The binder covers a surface of mouse exosome complex component CSL4 that is made mostly of loops, with a short stretch of strand alongside. It is a 91-residue minibinder that meets this surface with its first two helices. None of these binders has been made or assayed, and all structures and binding effects are predictions.

Target sequence: MAPPVRYCIPGERLCNLEEGSPGSGTYTRHGYIFSSLAGCLMKTSENGAVPVVSVMRETESQLLPDVGAVVTCKVSSINSRFAKVHILYVGSTPLKNAFRGTIRKEDIRATEKDKVEIYKSFRPGDIVLAKVISLGDAQSNYLLTTAENELGVVVAHSESGVQMVPISWCEMQCPKTHTKEFRKVARVQPEFLQT

Starting binder sequence: SDLDIILNEGRFMKENLGDAIKAIKKLNKEQGERMLKVLKEMRKNLKEKYKEQKKKIKSKKSEQAVEALEDMIEMADFLIKLTKKRLKKLN

In silico complex, binder last:
Amino acid sequence: MAPPVRYCIPGERLCNLEEGSPGSGTYTRHGYIFSSLAGCLMKTSENGAVPVVSVMRETESQLLPDVGAVVTCKVSSINSRFAKVHILYVGSTPLKNAFRGTIRKEDIRATEKDKVEIYKSFRPGDIVLAKVISLGDAQSNYLLTTAENELGVVVAHSESGVQMVPISWCEMQCPKTHTKEFRKVARVQPEFLQT
Amino acid sequence: SDLDIILNEGRFMKENLGDAIKAIKKLNKEQGERMLKVLKEMRKNLKEKYKEQKKKIKSKKSEQAVEALEDMIEMADFLIKLTKKRLKKLN
């Protein structure tokens, strides 16, 4: 689960000027900071400074992935050197237009990189949680990594079309046929409550 | 000035009403309860400003501020009703 979001409305009093400084999406009145927008409260601070208080509109479109962003992708094709994917989400926000990405063989795992095989990590149609490591060139072909335990396949279907369940970091099992298939499995943690 | 602030607040609220409606419709119970408290306090403050400004009508600008306050109170009432409706669906 994503961290809790504080939604603000126009005219909502946010804090006084001793507690923060006004940022975008705010205005001041009689020593207090107020929201000028309906959106999400953002606070940013640097060493020893009062936080800058901003309100940002929530949007479902034109969000562009940046380096370090966690994205949700669908595998479109694979070969011996890389997997091609379409980026569908940045964090929990769906993208209006999918972006293309590539997961290189060397970016699949942090360890034992010489033993990694694309065909044992991903299959077309898999849903994969990955992190952006490069924005690519003018073609917007993002370079992605799954070389963290929390990254990797989160949804996959068996050859019989049944959604598989993870049984280890490297295997998923069809609950119907009990057939096992190799995947680089994401270690998903239910840490949605820490904010 | 105080009149300029009131007019700007009215403009902000009117321009962002649609986004406020969208946000309220997806609040969870805790967020909705907080939003209802915020909206009720806002309405109370707006009514107090309305009474104060209505006593001071001396210009076209001060009349416009009273009208803006009336509009803001109506929008706050609407958002309160919407938030109560959202909270009812979550129970």
């Amino acid at each position: 689960m994503a961290p809790p979001v504080r939604y603000c409305i126009p005219g909502e009093r946010l804090c006084n000027l001793e507690e923060g400084s006004p940022g975008s999406g705010t205005y001041t009145r009689h020593g207090y900071i107020f929201s000028s927008l309906a959106g999400c409260l953002m606070k940013t601070s640097e060493n020893g400074a009062v936080p800058v208080v901003s309100v940002m509109r929530e949007t479902e479109s034109q969000l562009l992935p940046d380096v370090g962003a966690v994205v949700t992708c669908k595998v479109s094709s694979i070969n011996s050197r890389f997997a091609k994917v379409h980026i569908l989400y940045v964090g929990s926000t769906p993208l209006k237009n999918a972006f293309r990405g590539t997961i290189r063989k060397e970016d699949i795992r942090a360890t034992e990189k010489d033993k990694v095989e694309i065909y044992k990590s991903f299959r077309p149609g898999d849903i994969v949680l990955a992190k952006v490591i490069s924005l690519g060139d003018a073609q917007s072909n993002y370079l992605l990594t799954t070389a963290e335990n929390e990254l990797g396949v989160v949804v996959a279907h068996s050859e019989s079309g049944v959604q598989m369940v993870p049984i280890s970091w490297c295997e998923m099992q069809c609950p119907k046929t009990h057939t096992k298939e190799f995947r680089k499995v994401a270690r998903v943690q239910p840490e949605f409550l820490q904010t | 000035s105080d009149l300029d602030i009131i007019l700007n607040e009215g403009r902000f609220m009117k321009e962002n009403l649609g986004d406020a409606i969208k946000a309220i419709k997806k609040l969870n119970k805790e967020q909705g309860e907080r939003m209802l408290k915020v909206l009720k306090e806002m309405r109370k403050n707006l009514k107090e400003k309305y009474k104060e400004q209505k006593k001071k009508i001396k210009s076209k600008k001060s009349e416009q501020a009273v009208e803006a306050l009336e509009d803001m109170i109506e929008m706050a009432d609407f958002l309160i009703k919407l938030t109560k409706k959202r909270l009812k669906k979550l129970n």

Each mutant is compared with the parent, the best design up to that point. Residues belong to the binder unless marked as the target's.

Problem: Tag the M42R mutant as better, worse or tied with the starting design.

Solution: Tied in predicted binding, so the parent stays. M42, on helix 2, rests against target I9, G11 and E12, whereas arginine keeps only target G11. New contacts elsewhere, including F12 with target P10, may offset the loss.

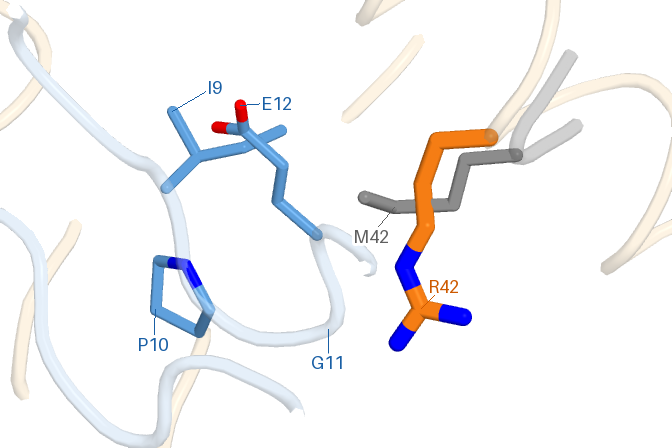
M42R near target I9, P10, G11 and E12, with the old side chain gray, the new one orange and target residues blue. Dashes in these pictures mark polar contacts in a single prediction; the text goes by what most predictions agree on, which may be fewer bonds.

Problem: True or false: A20T leaves predicted binding unchanged.

Solution: False; it improves slightly. A20, on helix 1, only grazes target I9 and A38. The larger threonine settles against target I9, plausibly filling a small gap, and V38 also gains contact with that isoleucine. A20T is carried forward.

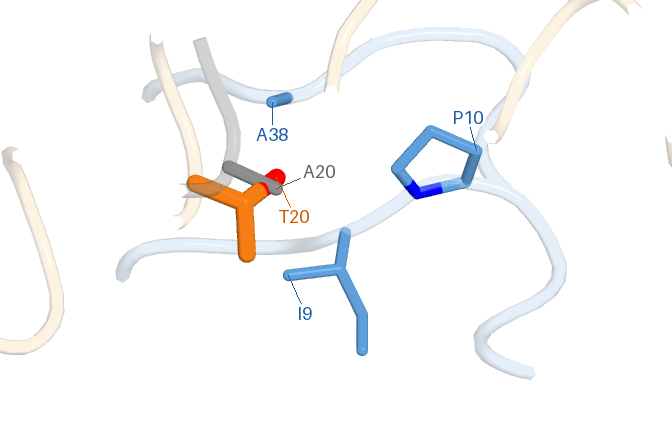
A20T near target I9, P10 and A38.

Problem: Does F12L bring about stronger binding than the parent's?

Solution: No, predicted binding weakens. F12, on helix 1, lies against target P10, Y27 and S36, and leucine reaches only the last two. R34 also loses its hydrogen bond to the backbone of target Y7. A broad aromatic ring may cover this patch better than a branched chain, and F12 stays.

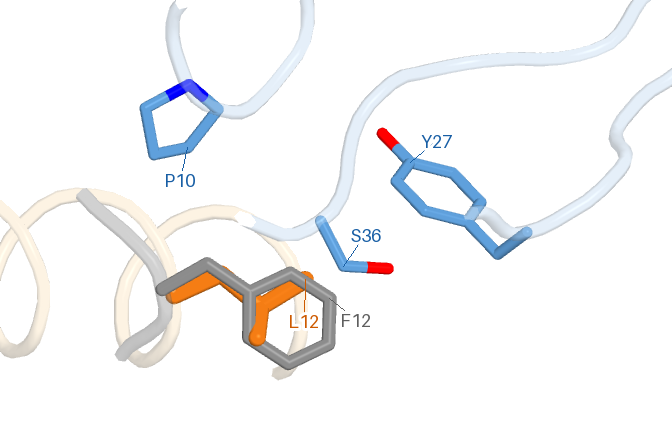
F12L near target P10, Y27 and S36.

Problem: Is the M42R mutant a stronger binder than its parent, now that both carry T20?

Solution: No, it is predicted to be far weaker and is dropped. M42 touches target I9 and G11, but the mutant cannot be placed reliably on the target. Contacts therefore cannot explain why a previously neutral substitution fares so badly.

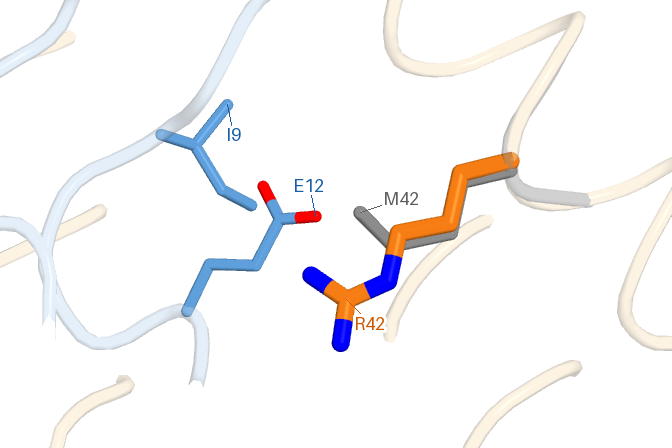
M42R near target I9 and E12, with the old binder overlaid on the new pose.

Problem: Classify A23I as affinity-enhancing, affinity-reducing or neutral.

Solution: Affinity-enhancing, by a large predicted margin. A23, on helix 1, touches only target Y7, while isoleucine spans target Y7 and A38. K26 and L27 also come to rest on that tyrosine. The added hydrophobic bulk probably fills space between two target loops. This mutant becomes the parent.

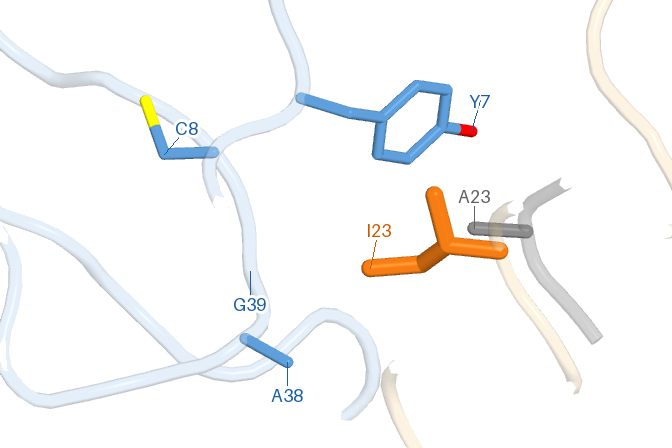
A23I near target Y7, C8, A38 and G39.

Problem: Is F12Y best tagged as better, worse or a tie?

Solution: A predicted tie, so F12 stays. Both rings lie against target Y27 and S36, and the added hydroxyl makes no new interaction with the target.

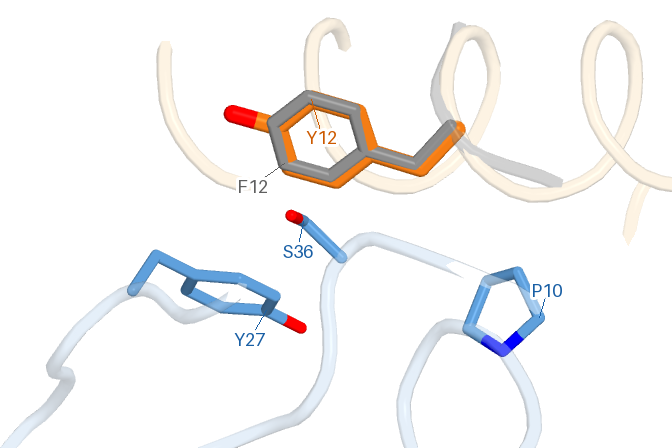
F12Y near target P10, Y27 and S36.

Problem: True or false: compared with the parent, D19P changes binding very little.

Solution: True, as modelled, and the parent stands. D19, on helix 1, forms a salt bridge with target R57, whereas proline merely brushes target A38. Proline also tends to strain helices, but a new salt bridge between E41 and target R13 may compensate.

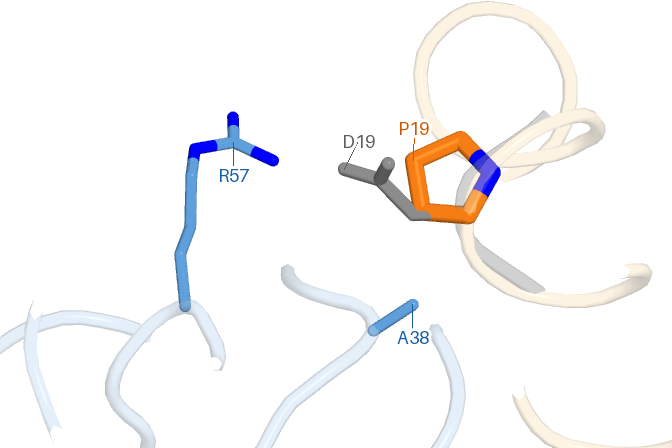
D19P near target A38 and R57.

Problem: Does N16W produce stronger binding than the parent's?

Solution: No, computed binding weakens, and N16 is retained. This helix 1 asparagine nestles against target P10, L37 and A38, and hydrogen-bonds to target R57 and the backbone of target S36 and A38. Tryptophan touches target P10, L37 and R57 but keeps only the bond to target S36. Its bulk apparently cannot replace the lost polar interactions.

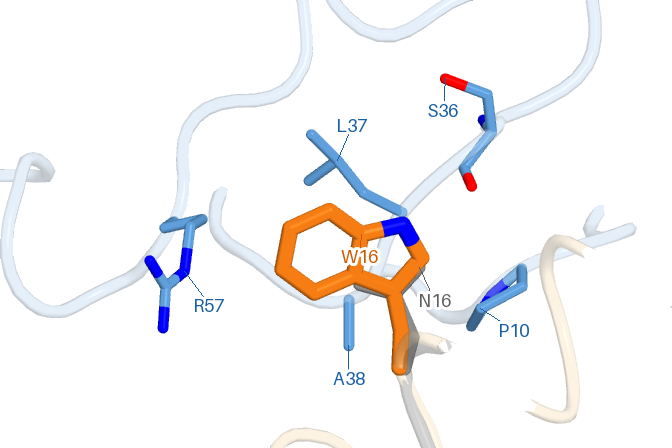
N16W near target P10, S36, L37, A38 and R57.

Problem: Is the M42R/K49D mutant a stronger binder than the parent?

Solution: Yes, it is predicted to be slightly stronger. On helix 2, K49 holds a positive charge near target R29, and aspartate turns that likely repulsion into a salt bridge. R42 keeps contact with target G11 but loses target I9. The charge reversal is a plausible source of the gain, although K49D is not examined alone, so neither substitution can be credited. Both are carried forward.

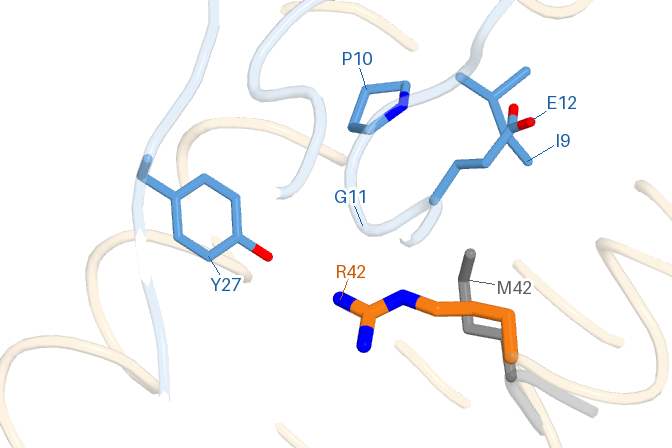
M42R near target I9, P10, G11, E12 and Y27.

Problem: Classify K26S/L39Y as affinity-enhancing, affinity-reducing or neutral.

Solution: Affinity-reducing in the prediction, so neither substitution is kept. K26, on helix 1, leans on target Y7, hydrogen-bonds to it and forms a salt bridge with target E58. Serine scarcely reaches the tyrosine. On helix 2, Y39 touches target I9 as leucine does, but T20 loses its contact there. Either substitution, or both, could be responsible.

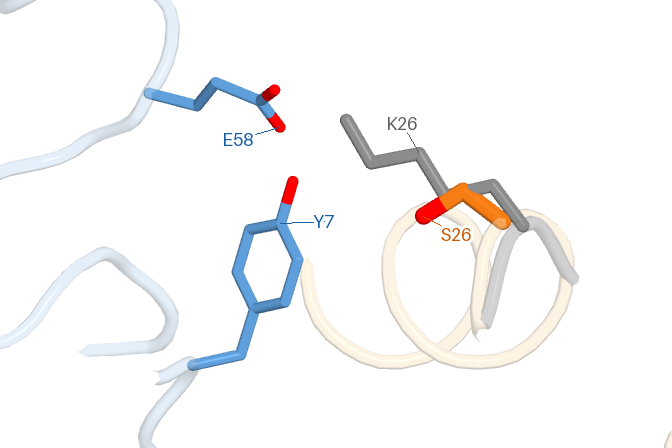
K26S near target Y7 and E58.

Problem: Tag the M35A mutant as better, worse or tied.

Solution: Worse in predicted binding, so M35 stays. This helix 2 methionine lies against target I9, while alanine has no consistent contact with the target. The shorter side chain probably leaves part of this hydrophobic patch uncovered.

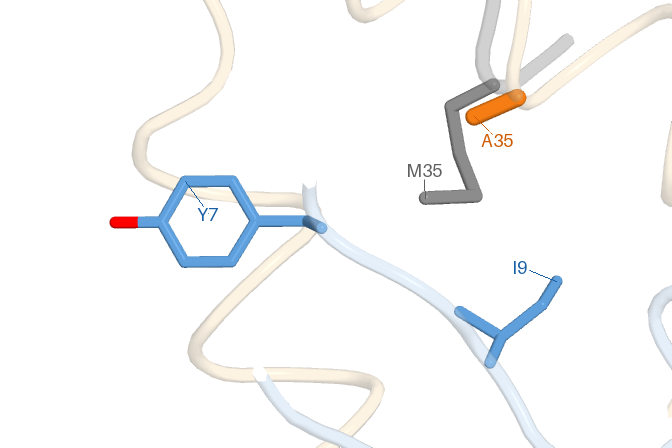
M35A near target Y7 and I9.

Problem: True or false: M13Y is expected to bind as well as the parent.

Solution: False; expected binding slips slightly, and M13 stays. The methionine, on helix 1, just skims target P10, and tyrosine makes fuller contact with it. The contacts do not explain the decline.

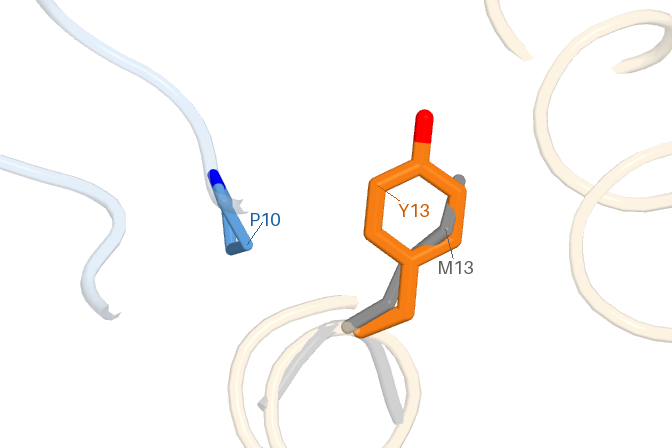
M13Y near target P10.

Problem: Does F12Y strengthen binding in the parent that carries R42 and D49?

Solution: No, predicted binding roughly matches that of the parent, which is kept. Tyrosine again preserves the ring's contacts with target Y27 and S36. Elsewhere E9 gains packing against target R29, while R11 and K14 approach the like charges of target K96 and K74, respectively.

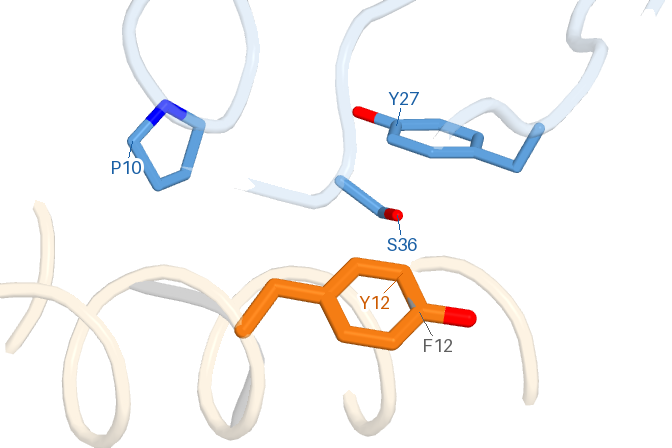
F12Y near target P10, Y27 and S36, with the old binder overlaid on the new pose.

Problem: Is the N16I mutant a stronger binder than the parent?

Solution: No, it is computed to be far weaker and is discarded. Isoleucine still touches target P10, L37 and A38, but its side chain cannot form any of asparagine's hydrogen bonds. F12 also loses contact with target Y27. Together with N16W, this suggests that the site needs a polar partner as well as a close fit.

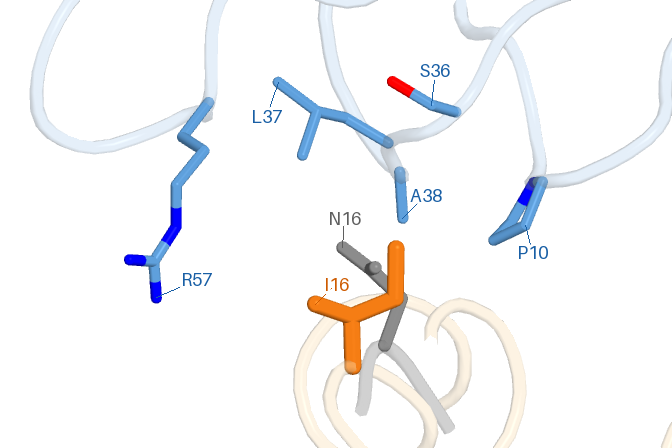
N16I near target P10, S36, L37, A38 and R57.

The best design overall is A20T/A23I/M42R/K49D. It is predicted to bind far better than the starting design, and its interface is modelled with confidence.

Final binder sequence: SDLDIILNEGRFMKENLGDTIKIIKKLNKEQGERMLKVLKERRKNLKEDYKEQKKKIKSKKSEQAVEALEDMIEMADFLIKLTKKRLKKLN

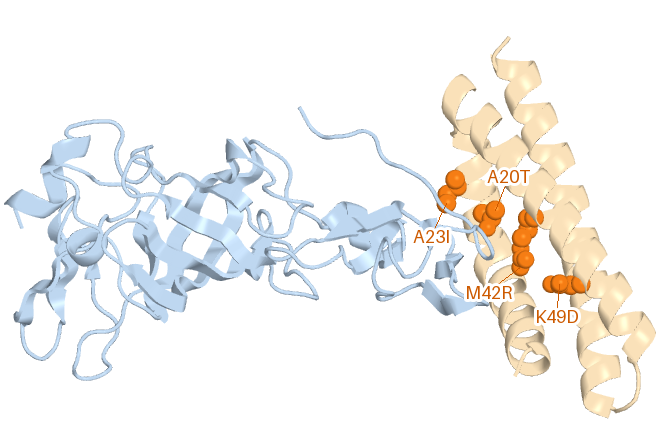
The whole final complex, with the target pale blue, the binder pale orange and side chains that differ from the start as orange spheres.

Against this surface of CSL4, the predictions favor hydrophobic coverage of target Y7, I9 and A38. Isoleucine at binder position 23 gives the largest gain, threonine at 20 adds a little, and methionine at 35 is preferred to alanine. They also favor a compact hydrogen-bonding asparagine at 16 and an aromatic ring, phenylalanine or tyrosine, at 12.

Around this core, the favored design pairs E9 and D49 with target R29, and K26 with target E58, though none of these pairings is examined alone. The salt bridge from D19 appears dispensable. The predictions argue against hydrophobic replacements at 16, leucine at 12, the K26S/L39Y pair and, mildly, tyrosine at 13. Arginine at 42 calls for caution: it is tolerated alongside D49, but on its own is predicted to be neutral in one parent and very harmful, with an uncertain pose, in another.